Minibinder variants against a Sulfobacillus IS3/IS911 family transposase

The target is a transposase IS3/IS911 family protein from Sulfobacillus.

Target sequence: MTDQGPRMTPELKAQCIQEALDCRNAAAVARRHPLPPDPVRRWVRAATRRPARPETADLRAAFAQTEAENRQLKEILGDKDLEIAILKDLVKKADRVPPRGVK

Starting minibinder sequence: SNIKKKIEKEEKYIKFFRDIADGISEQNDIPLDILDEQPSPKTIKLAAKEIKLVSKLLSAMSKKADGLTDKKIKKFKKDFKEIEKVLEEIKNN

The two are predicted to dock like this:
């Protein structure tokens, strides 16, 4: 009954956005309610949809590329985990081969 | 027996690299938040340095996943600490 705190209501979110626009300081707004500043900064950014400076757009693209590379690395590591699991199973089967035809 | 020891060693190193790759995913989100709030030229320069370090680390990890050694692990730990330092500088500027 009490787990739905007012901090996550759409009305609180809209109020925080408007206050941050008025004072131009999302961190100060976050402290007043209190909330972590990162959600409030993200809400204001989404609401304004301000275009990034040209150099910032290049950096955003580079960060997106590193995230894609990280995802590819995780796929490679997953393939390696599978390969290791298969090798471990084969080693176990070789160790279990009985000396005299148990099967 | 040598095959079992090689498997155990490779498994440990793959887990280590996965833990680092997970940490890099979290760090990339933080710099984007900072950049959206009209970053200074200093902050942009630091973000570019971070991207270069992350890209170098990810590339090295991908190319070396088969041939990991304790020496390479120490180098990757050092490189990851440098990434964390640059990220902290971005947050403070």
């Amino acid at each position: 009954m009490t787990d739905q705190g007012p901090r996550m209501t759409p009305e609180l979110k809209a109020q925080c956005i408007q206050e941050a626009l008025d004072c131009r300081n999302a961190a100060a707004v976050a402290r007043r309610h209190p909330l972590p500043p990162d959600p409030v900064r993200r809400w204001v950014r989404a609401a304004t949809r301000r275009p990034a400076r040209p150099e910032t757009a290049d950096l955003r693209a580079a960060f997106a590329q590193t995230e894609a590379e990280n995802r590819q690395l995780k796929e490679i590591l997953g393939d390696k985990d599978l390969e290791i699991a298969i090798l471990k199973d084969l080693v176990k089967k070789a160790d279990r081969v009985p000396p005299r035809g148990v099967k | 027996s040598n095959i079992k020891k090689k498997i155990e060693k490779e498994e440990k190193y793959i887990k280590f690299f996965r833990d680092i790759a997970d940490g890099i995913s979290e760090q990339n989100d933080i710099p984007l938040d900072i950049l959206d709030e009209q970053p200074s030229p200093k902050t942009i320069k630091l973000a570019a340095k971070e991207i270069k370090l992350v890209s170098k680390l990810l590339s090295a990890m991908s190319k070396k996943a088969d041939g990991l050694t304790d020496k390479k692990i120490k180098k990757f730990k050092k490189d990851f600490k440098e990434i964390e330092k640059v990220l902290e500088e971005i947050k403070n500027n």

All structures and binding outcomes here are model predictions rather than measurements, and experiments could show otherwise.

The predicted affinity conferred by I7K+D22E+D66M falls far below that of the starting parent sequence. In the parent, I7 rests against target L87 and K88, while D22 and D66 form salt bridges with target K74 and K80. The design has no reliable bound structure. Placing lysine beside target K88 and removing the acid at binder position 66 may both contribute.

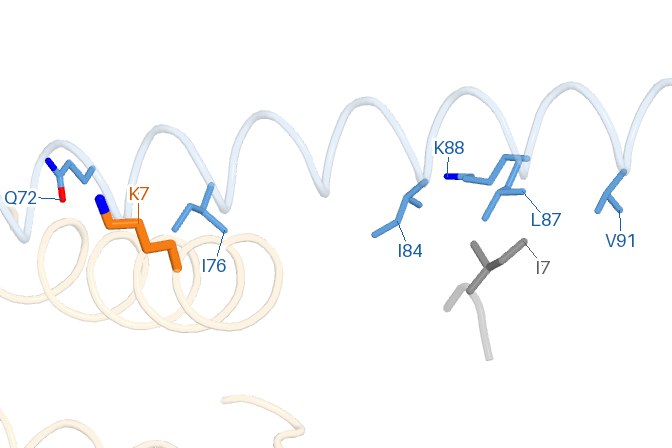
I7K is overlaid on the parent pose near target I84, L87, K88 and V91, with the old side chain gray, the new one orange and target residues blue. Here and below, any dashes link polar atoms that lie close in one sampled model; the description keeps to bonds found in a majority of the models.

With D33T+L35K+D36V in place, the target is predicted to be engaged worse than by the parent sequence. At the end of binder helix 1, D33 and D36 originally pair with target R45, D36 also pairs with target R60, and L35 covers target T56, L59 and F63. No dependable pose emerges, possibly because losing acids and adding lysine suits this arginine-rich region poorly.

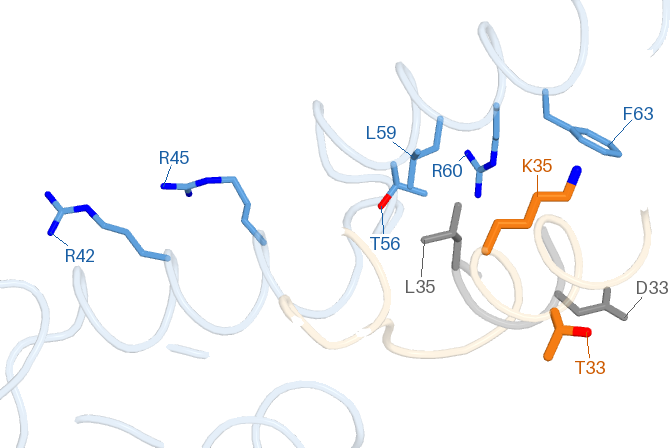
L35K and D33T are shown with target R45, T56, L59, R60 and F63.

In terms of modelled binding, E10V+A21L+V54H is a step backward from the parent sequence. V10 still meets target I84, and L21 adds packing against target N70 and L73. On helix 2, however, H54 only grazes target T66, where valine fitted, and M61 loses target L73. The larger side chains may disturb how that helix sits.

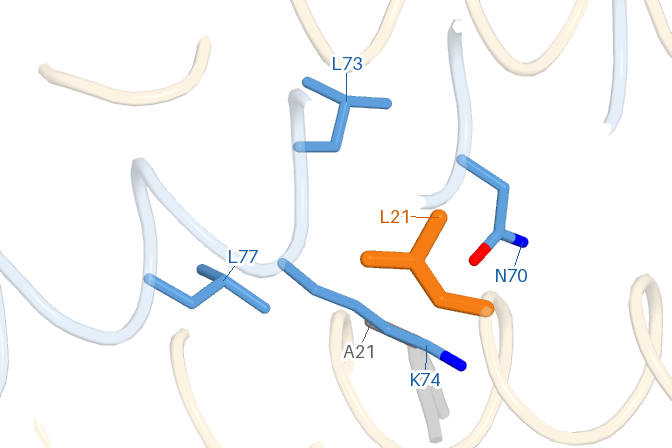
A21L is shown with target N70, L73, K74 and L77.

In silico, the affinity of I7L+I51V+S62I improves greatly over the parent sequence, and this design becomes the new parent. L7 keeps target L87 and K88, while V51 keeps target A62 and F63 but gives up L59. Where S62 made little contact, I62 lies against target E69, Q72, L73 and I76. This added nonpolar burial is a plausible source of the gain, although the change is not tested alone.

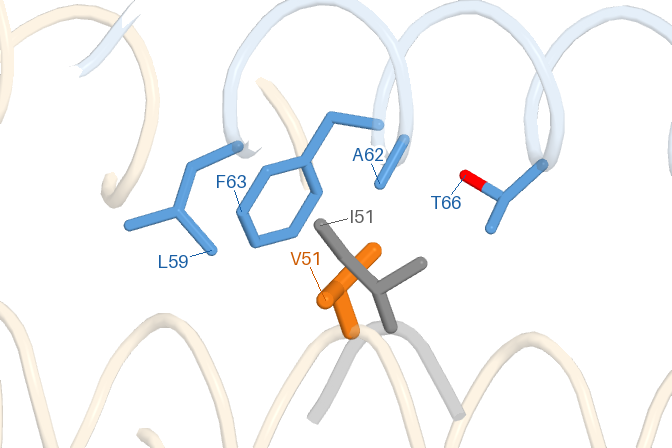
I51V is shown with target L59, A62, F63 and T66.

For A21L+L35V+A65L, the computed call is far worse than the parent sequence. L21 again reaches target L73, and binder loop residue 65 shifts from target K80 to I76. The shorter V35 loses target T56, L59 and F63, and N28 loses its hydrogen bond to target T66, suggesting a loosened end of helix 1.

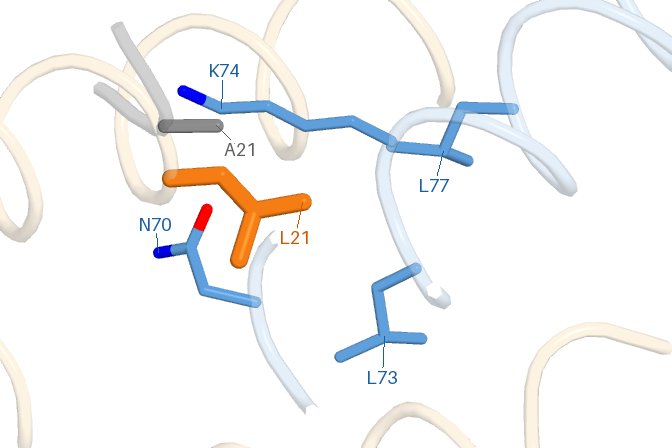
A21L appears beside target N70, L73, K74 and L77.

The expected affinity of I24K+E37M+A48G trails that of the parent sequence by a wide margin. In the parent, I24 and A48 only brush the target, and loop residue E37 hydrogen-bonds to the backbone of target A26. The design cannot be placed with confidence. Lysine at a possibly buried site and glycine within helix 2 may destabilize the binder itself.

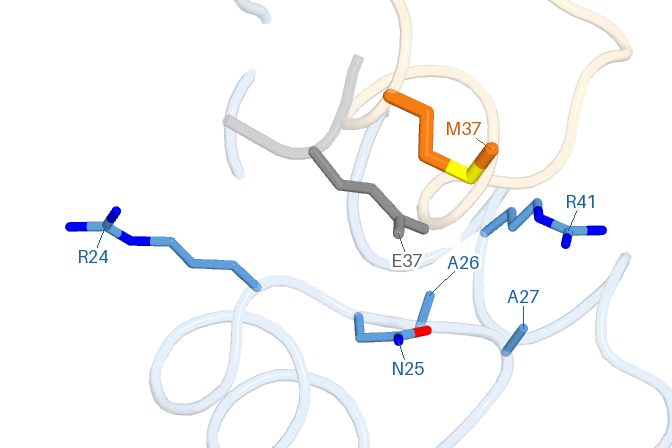
E37M is overlaid on the parent pose near target N25, A26 and R41.

With K6E+E11K+D36A in place, modelled engagement is much poorer than with the parent sequence. K6 has no stable target partner, but E11 and D36 form salt bridges with target K88 and R60. Reversing one acid's charge and removing the other's could explain why no convincing complex is obtained.

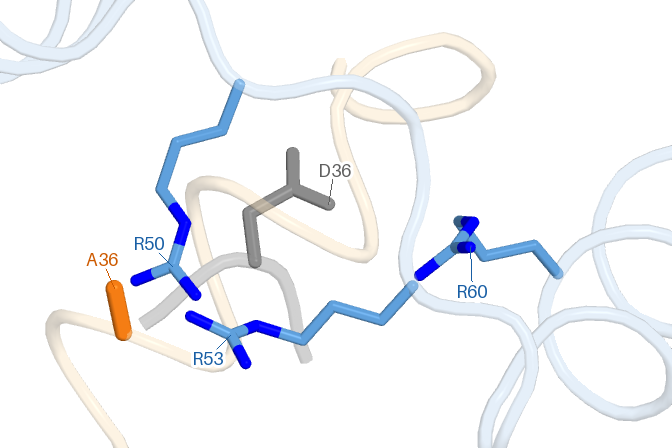
D36A is overlaid on the parent pose near target R50, R53 and R60.

In terms of predicted binding, E37D+Q38N+I62L is a setback relative to the parent sequence. In the binder loop, D37 loses the bond to target A26, while N38 hydrogen-bonds to target R53 in place of packing. L62 retains target Q72 and L73 but not E69 or I76, so isoleucine's branching may fit this site better.

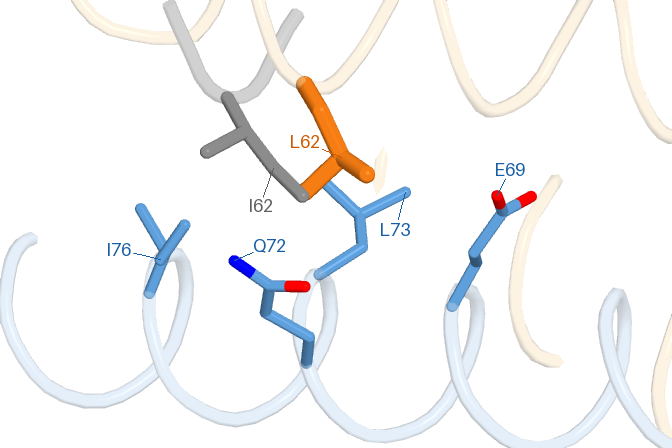
I62L is shown with target E69, Q72, L73 and I76.

In silico, the affinity of L32I+E37D+E50F is about on par with the parent sequence, which is retained. I32 keeps target F63 but loses R60, F50 meets target F63 as glutamate did, and D37 has no lasting target contact. E37D is thus tolerated here, hinting that the preceding decline comes from Q38N or I62L.

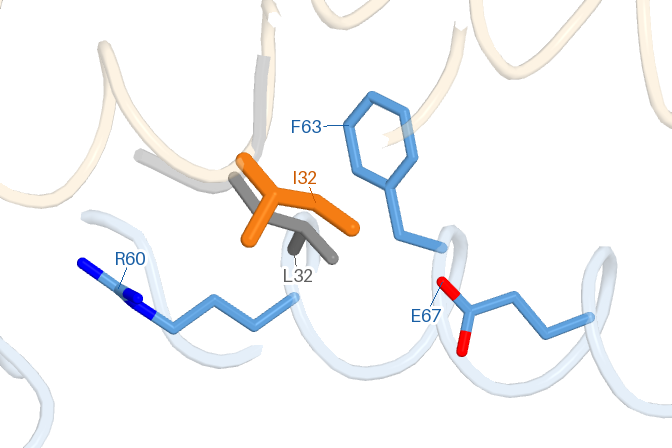
L32I is shown with target R60, F63 and E67.

For F17V+P31L+D33E, the computed call is better, and this design becomes the parent sequence. V17 touches target L73 as well as L77, L31 keeps proline's contact with target F63, and residue 33 leaves target R41. Elsewhere, L7 gains target I84 and A47 gains target L59, while A21 and S25 lose target K74 and L35 loses target L59. These mixed shifts do not clearly explain the gain, but replacing proline may steady helix 1.

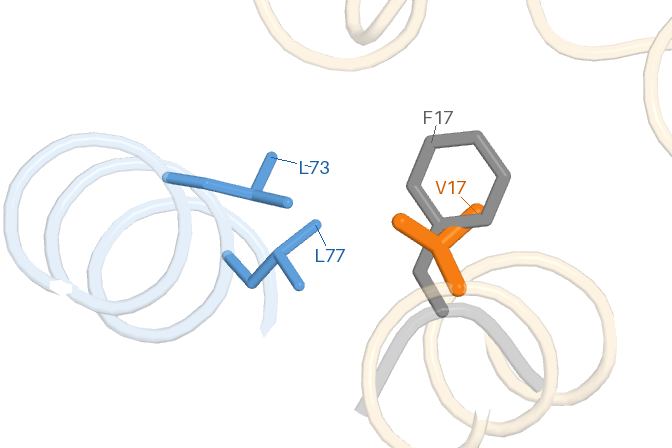
F17V is shown with target L73 and L77.

The predicted affinity conferred by K4W+E10F+N28I lies far below that of the parent sequence. W4 spreads over target K88, V91 and K92, where lysine made scant contact, and F10 stays on target I84. I28 trades a hydrogen bond with target T66 for packing, while L35 and A47 lose target T56 and L59. The added hydrophobic bulk apparently fails to offset these losses.

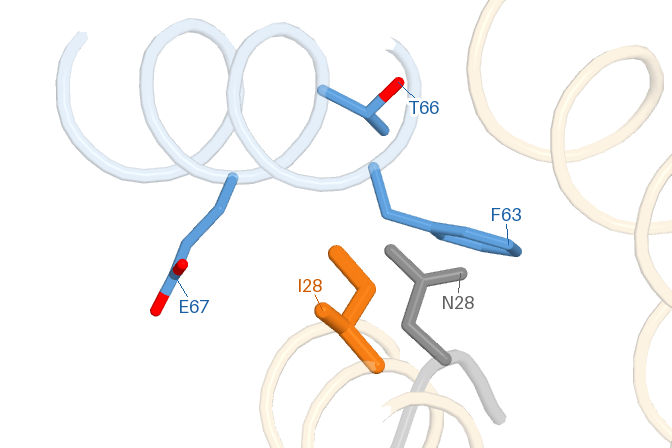
N28I is shown with target F63, T66 and E67.

With K4I+L35Q+M61K in place, the target is expected to be engaged far less well than by the parent sequence. K4 is peripheral in the parent, whereas L35 sits on target T56 and M61 on target L73. No pose is trustworthy, but a charge facing nonpolar target L73 and a polar residue at binder position 35 are plausible costs.

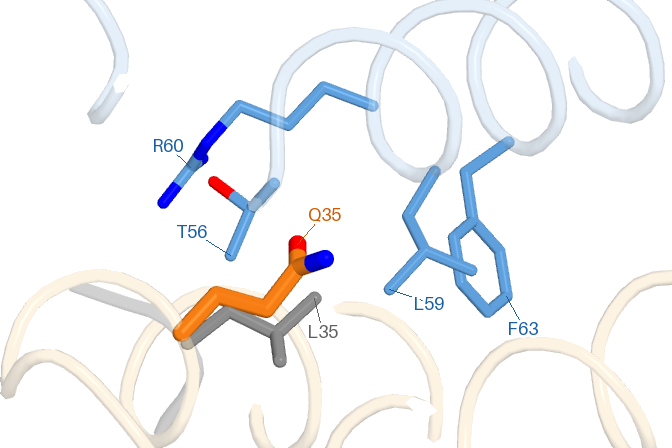
L35Q is overlaid on the parent pose near target T56, L59, R60 and F63.

In terms of modelled binding, E10M+L35D+S55K is a large step backward from the parent sequence. M10 keeps target I84, D35 leaves target T56 for a salt bridge with R60, and K55 gains a hydrogen bond to target Q65. Meanwhile, L58 and I62 lose target E69 and Q72, respectively. New polar contacts, which compete with water, may not repay the lost packing.

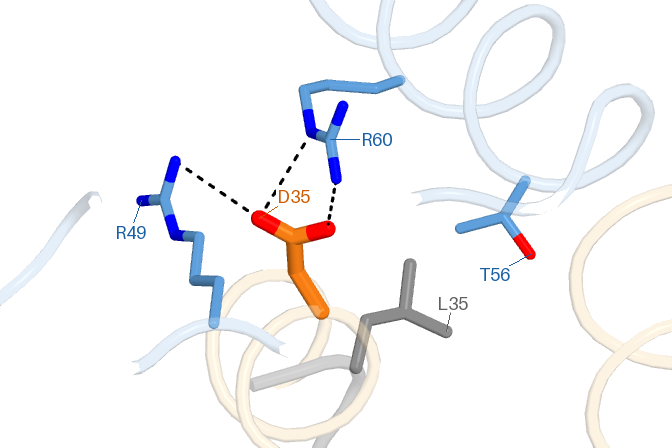
L35D is shown near target R49, T56 and R60, with the parent overlaid on the new pose.

In silico, the affinity of L32F+D36P+L58M declines relative to the parent sequence. Both the packing of L32 and the salt bridge of D36 with target R60 disappear, and residue 58 exchanges target T66 for L73. Proline may also distort the end of helix 1, where N28 loses its hydrogen bond and L35 its contact.

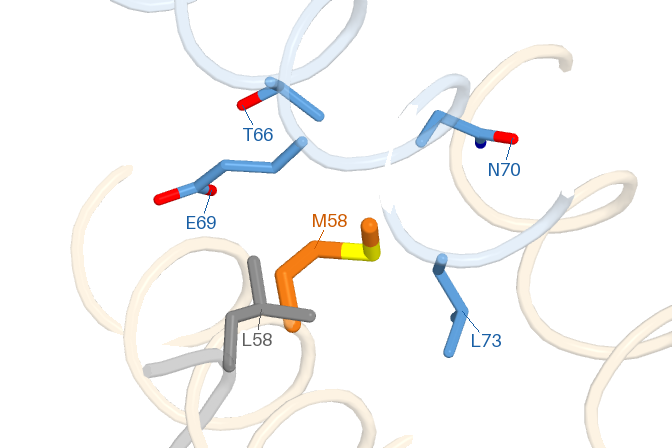
L58M is shown with target T66, E69, N70 and L73.

For L7Y+E10V+V17T, the computed call is much worse than the parent sequence. Y7 loses target L87, and the bridge from D66 to target K80 breaks, although V10 and T17 keep their predecessors' partners. Threonine also brings a hydroxyl against target L73 and L77, where burying it is probably unfavorable.

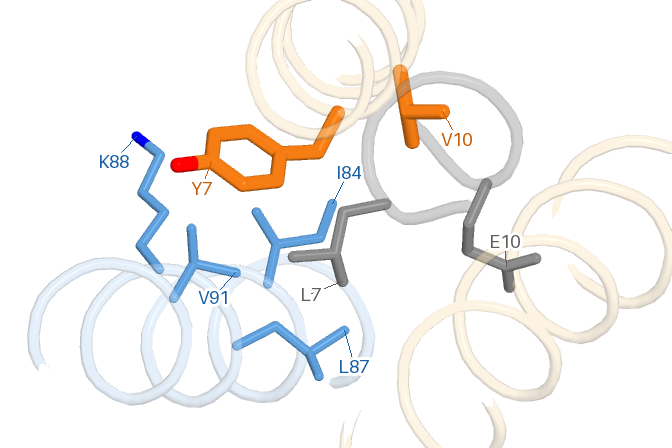
L7Y and E10V are shown with target I84, L87, K88 and V91.

The predicted affinity conferred by V17H+L32H+E50R trails that of the parent sequence. H17 loses target L73, H32 exchanges packing on target R60 for a hydrogen bond to E67, and R50 largely withdraws from target F63. Histidine may be too polar to replace the aliphatic residues at these sites.

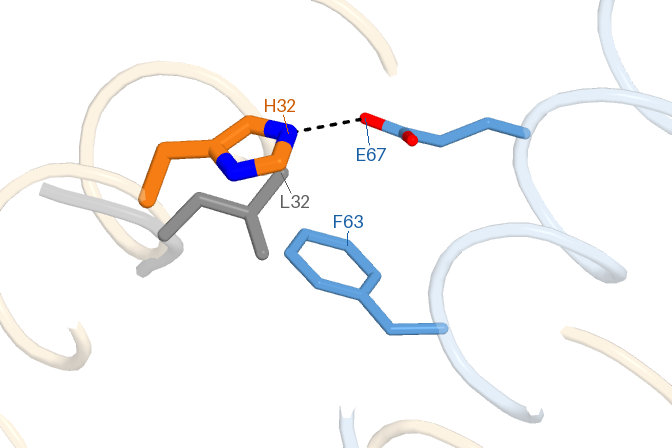
L32H is shown near target F63 and E67, with the parent overlaid on the new pose.

With I14L+R18M+A65I in place, the target is predicted to be engaged about as well as by the parent sequence, which is kept. L14 adds target I84, and I65 reaches target I76, L77 and K80, where alanine made little contact. M18 lies against target K74 and L77 but cannot form arginine's salt bridge with target D81. The gains and losses may cancel.

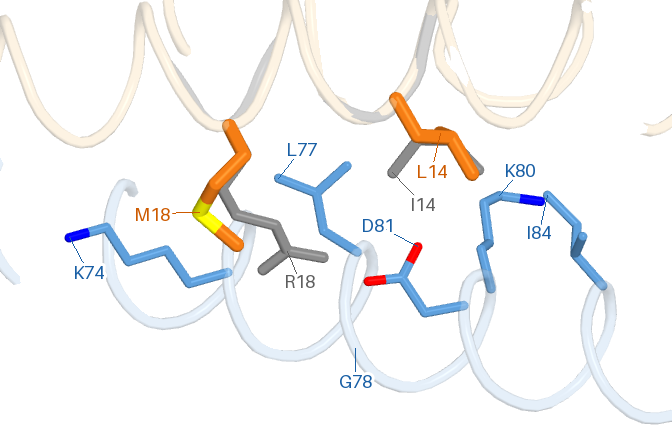
I14L and R18M are shown with target K74, L77, K80, D81 and I84.

The best design overall carries I7L+F17V+P31L+D33E+I51V+S62I. Its interface is modelled with confidence, and its predicted binding far exceeds that of the start.

Final sequence: SNIKKKLEKEEKYIKFVRDIADGISEQNDILLEILDEQPSPKTIKLAAKEVKLVSKLLSAMIKKADGLTDKKIKKFKKDFKEIEKVLEEIKNN

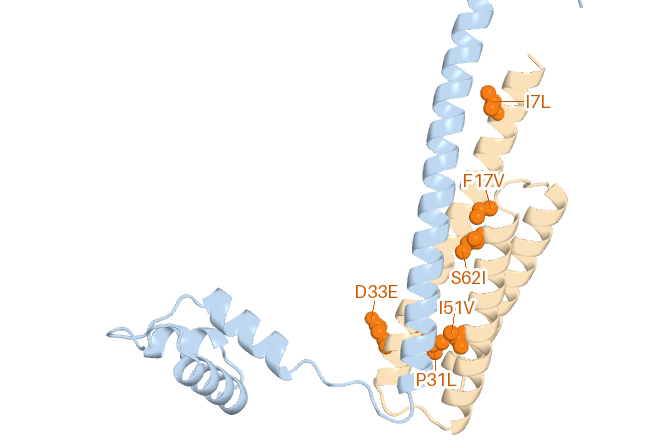
The final complex is shown with the target pale blue, the binder pale orange and side chains that differ from the start as orange spheres.

The predictions favor a stripe of moderately sized nonpolar side chains along the target's helix. From binder helix 1, L7, I14 and V17 cover target L87, I84, L77 and L73, while L31, L32 and L35 cover target F63 and T56. From helix 2, V51, V54, L58, M61 and I62 follow the target from A62 to L73. Complementary charges flank this stripe: binder E11, D22, D36 and D66 pair with target K88, K74, R60 and K80, and binder R18, which appears more replaceable, with target D81. Binder S25 and N28 supply hydrogen bonds to target N70 and T66.

Because the changes come in groups, preferences at single positions remain inferences. The predictions disfavor designs that remove the bridging acids, replace binder E10 or L35, or put polar or charged groups at binder positions 7, 17, 54 or 61. They favor extending aliphatic packing while preserving existing partners over adding bulk or polar contacts at their expense.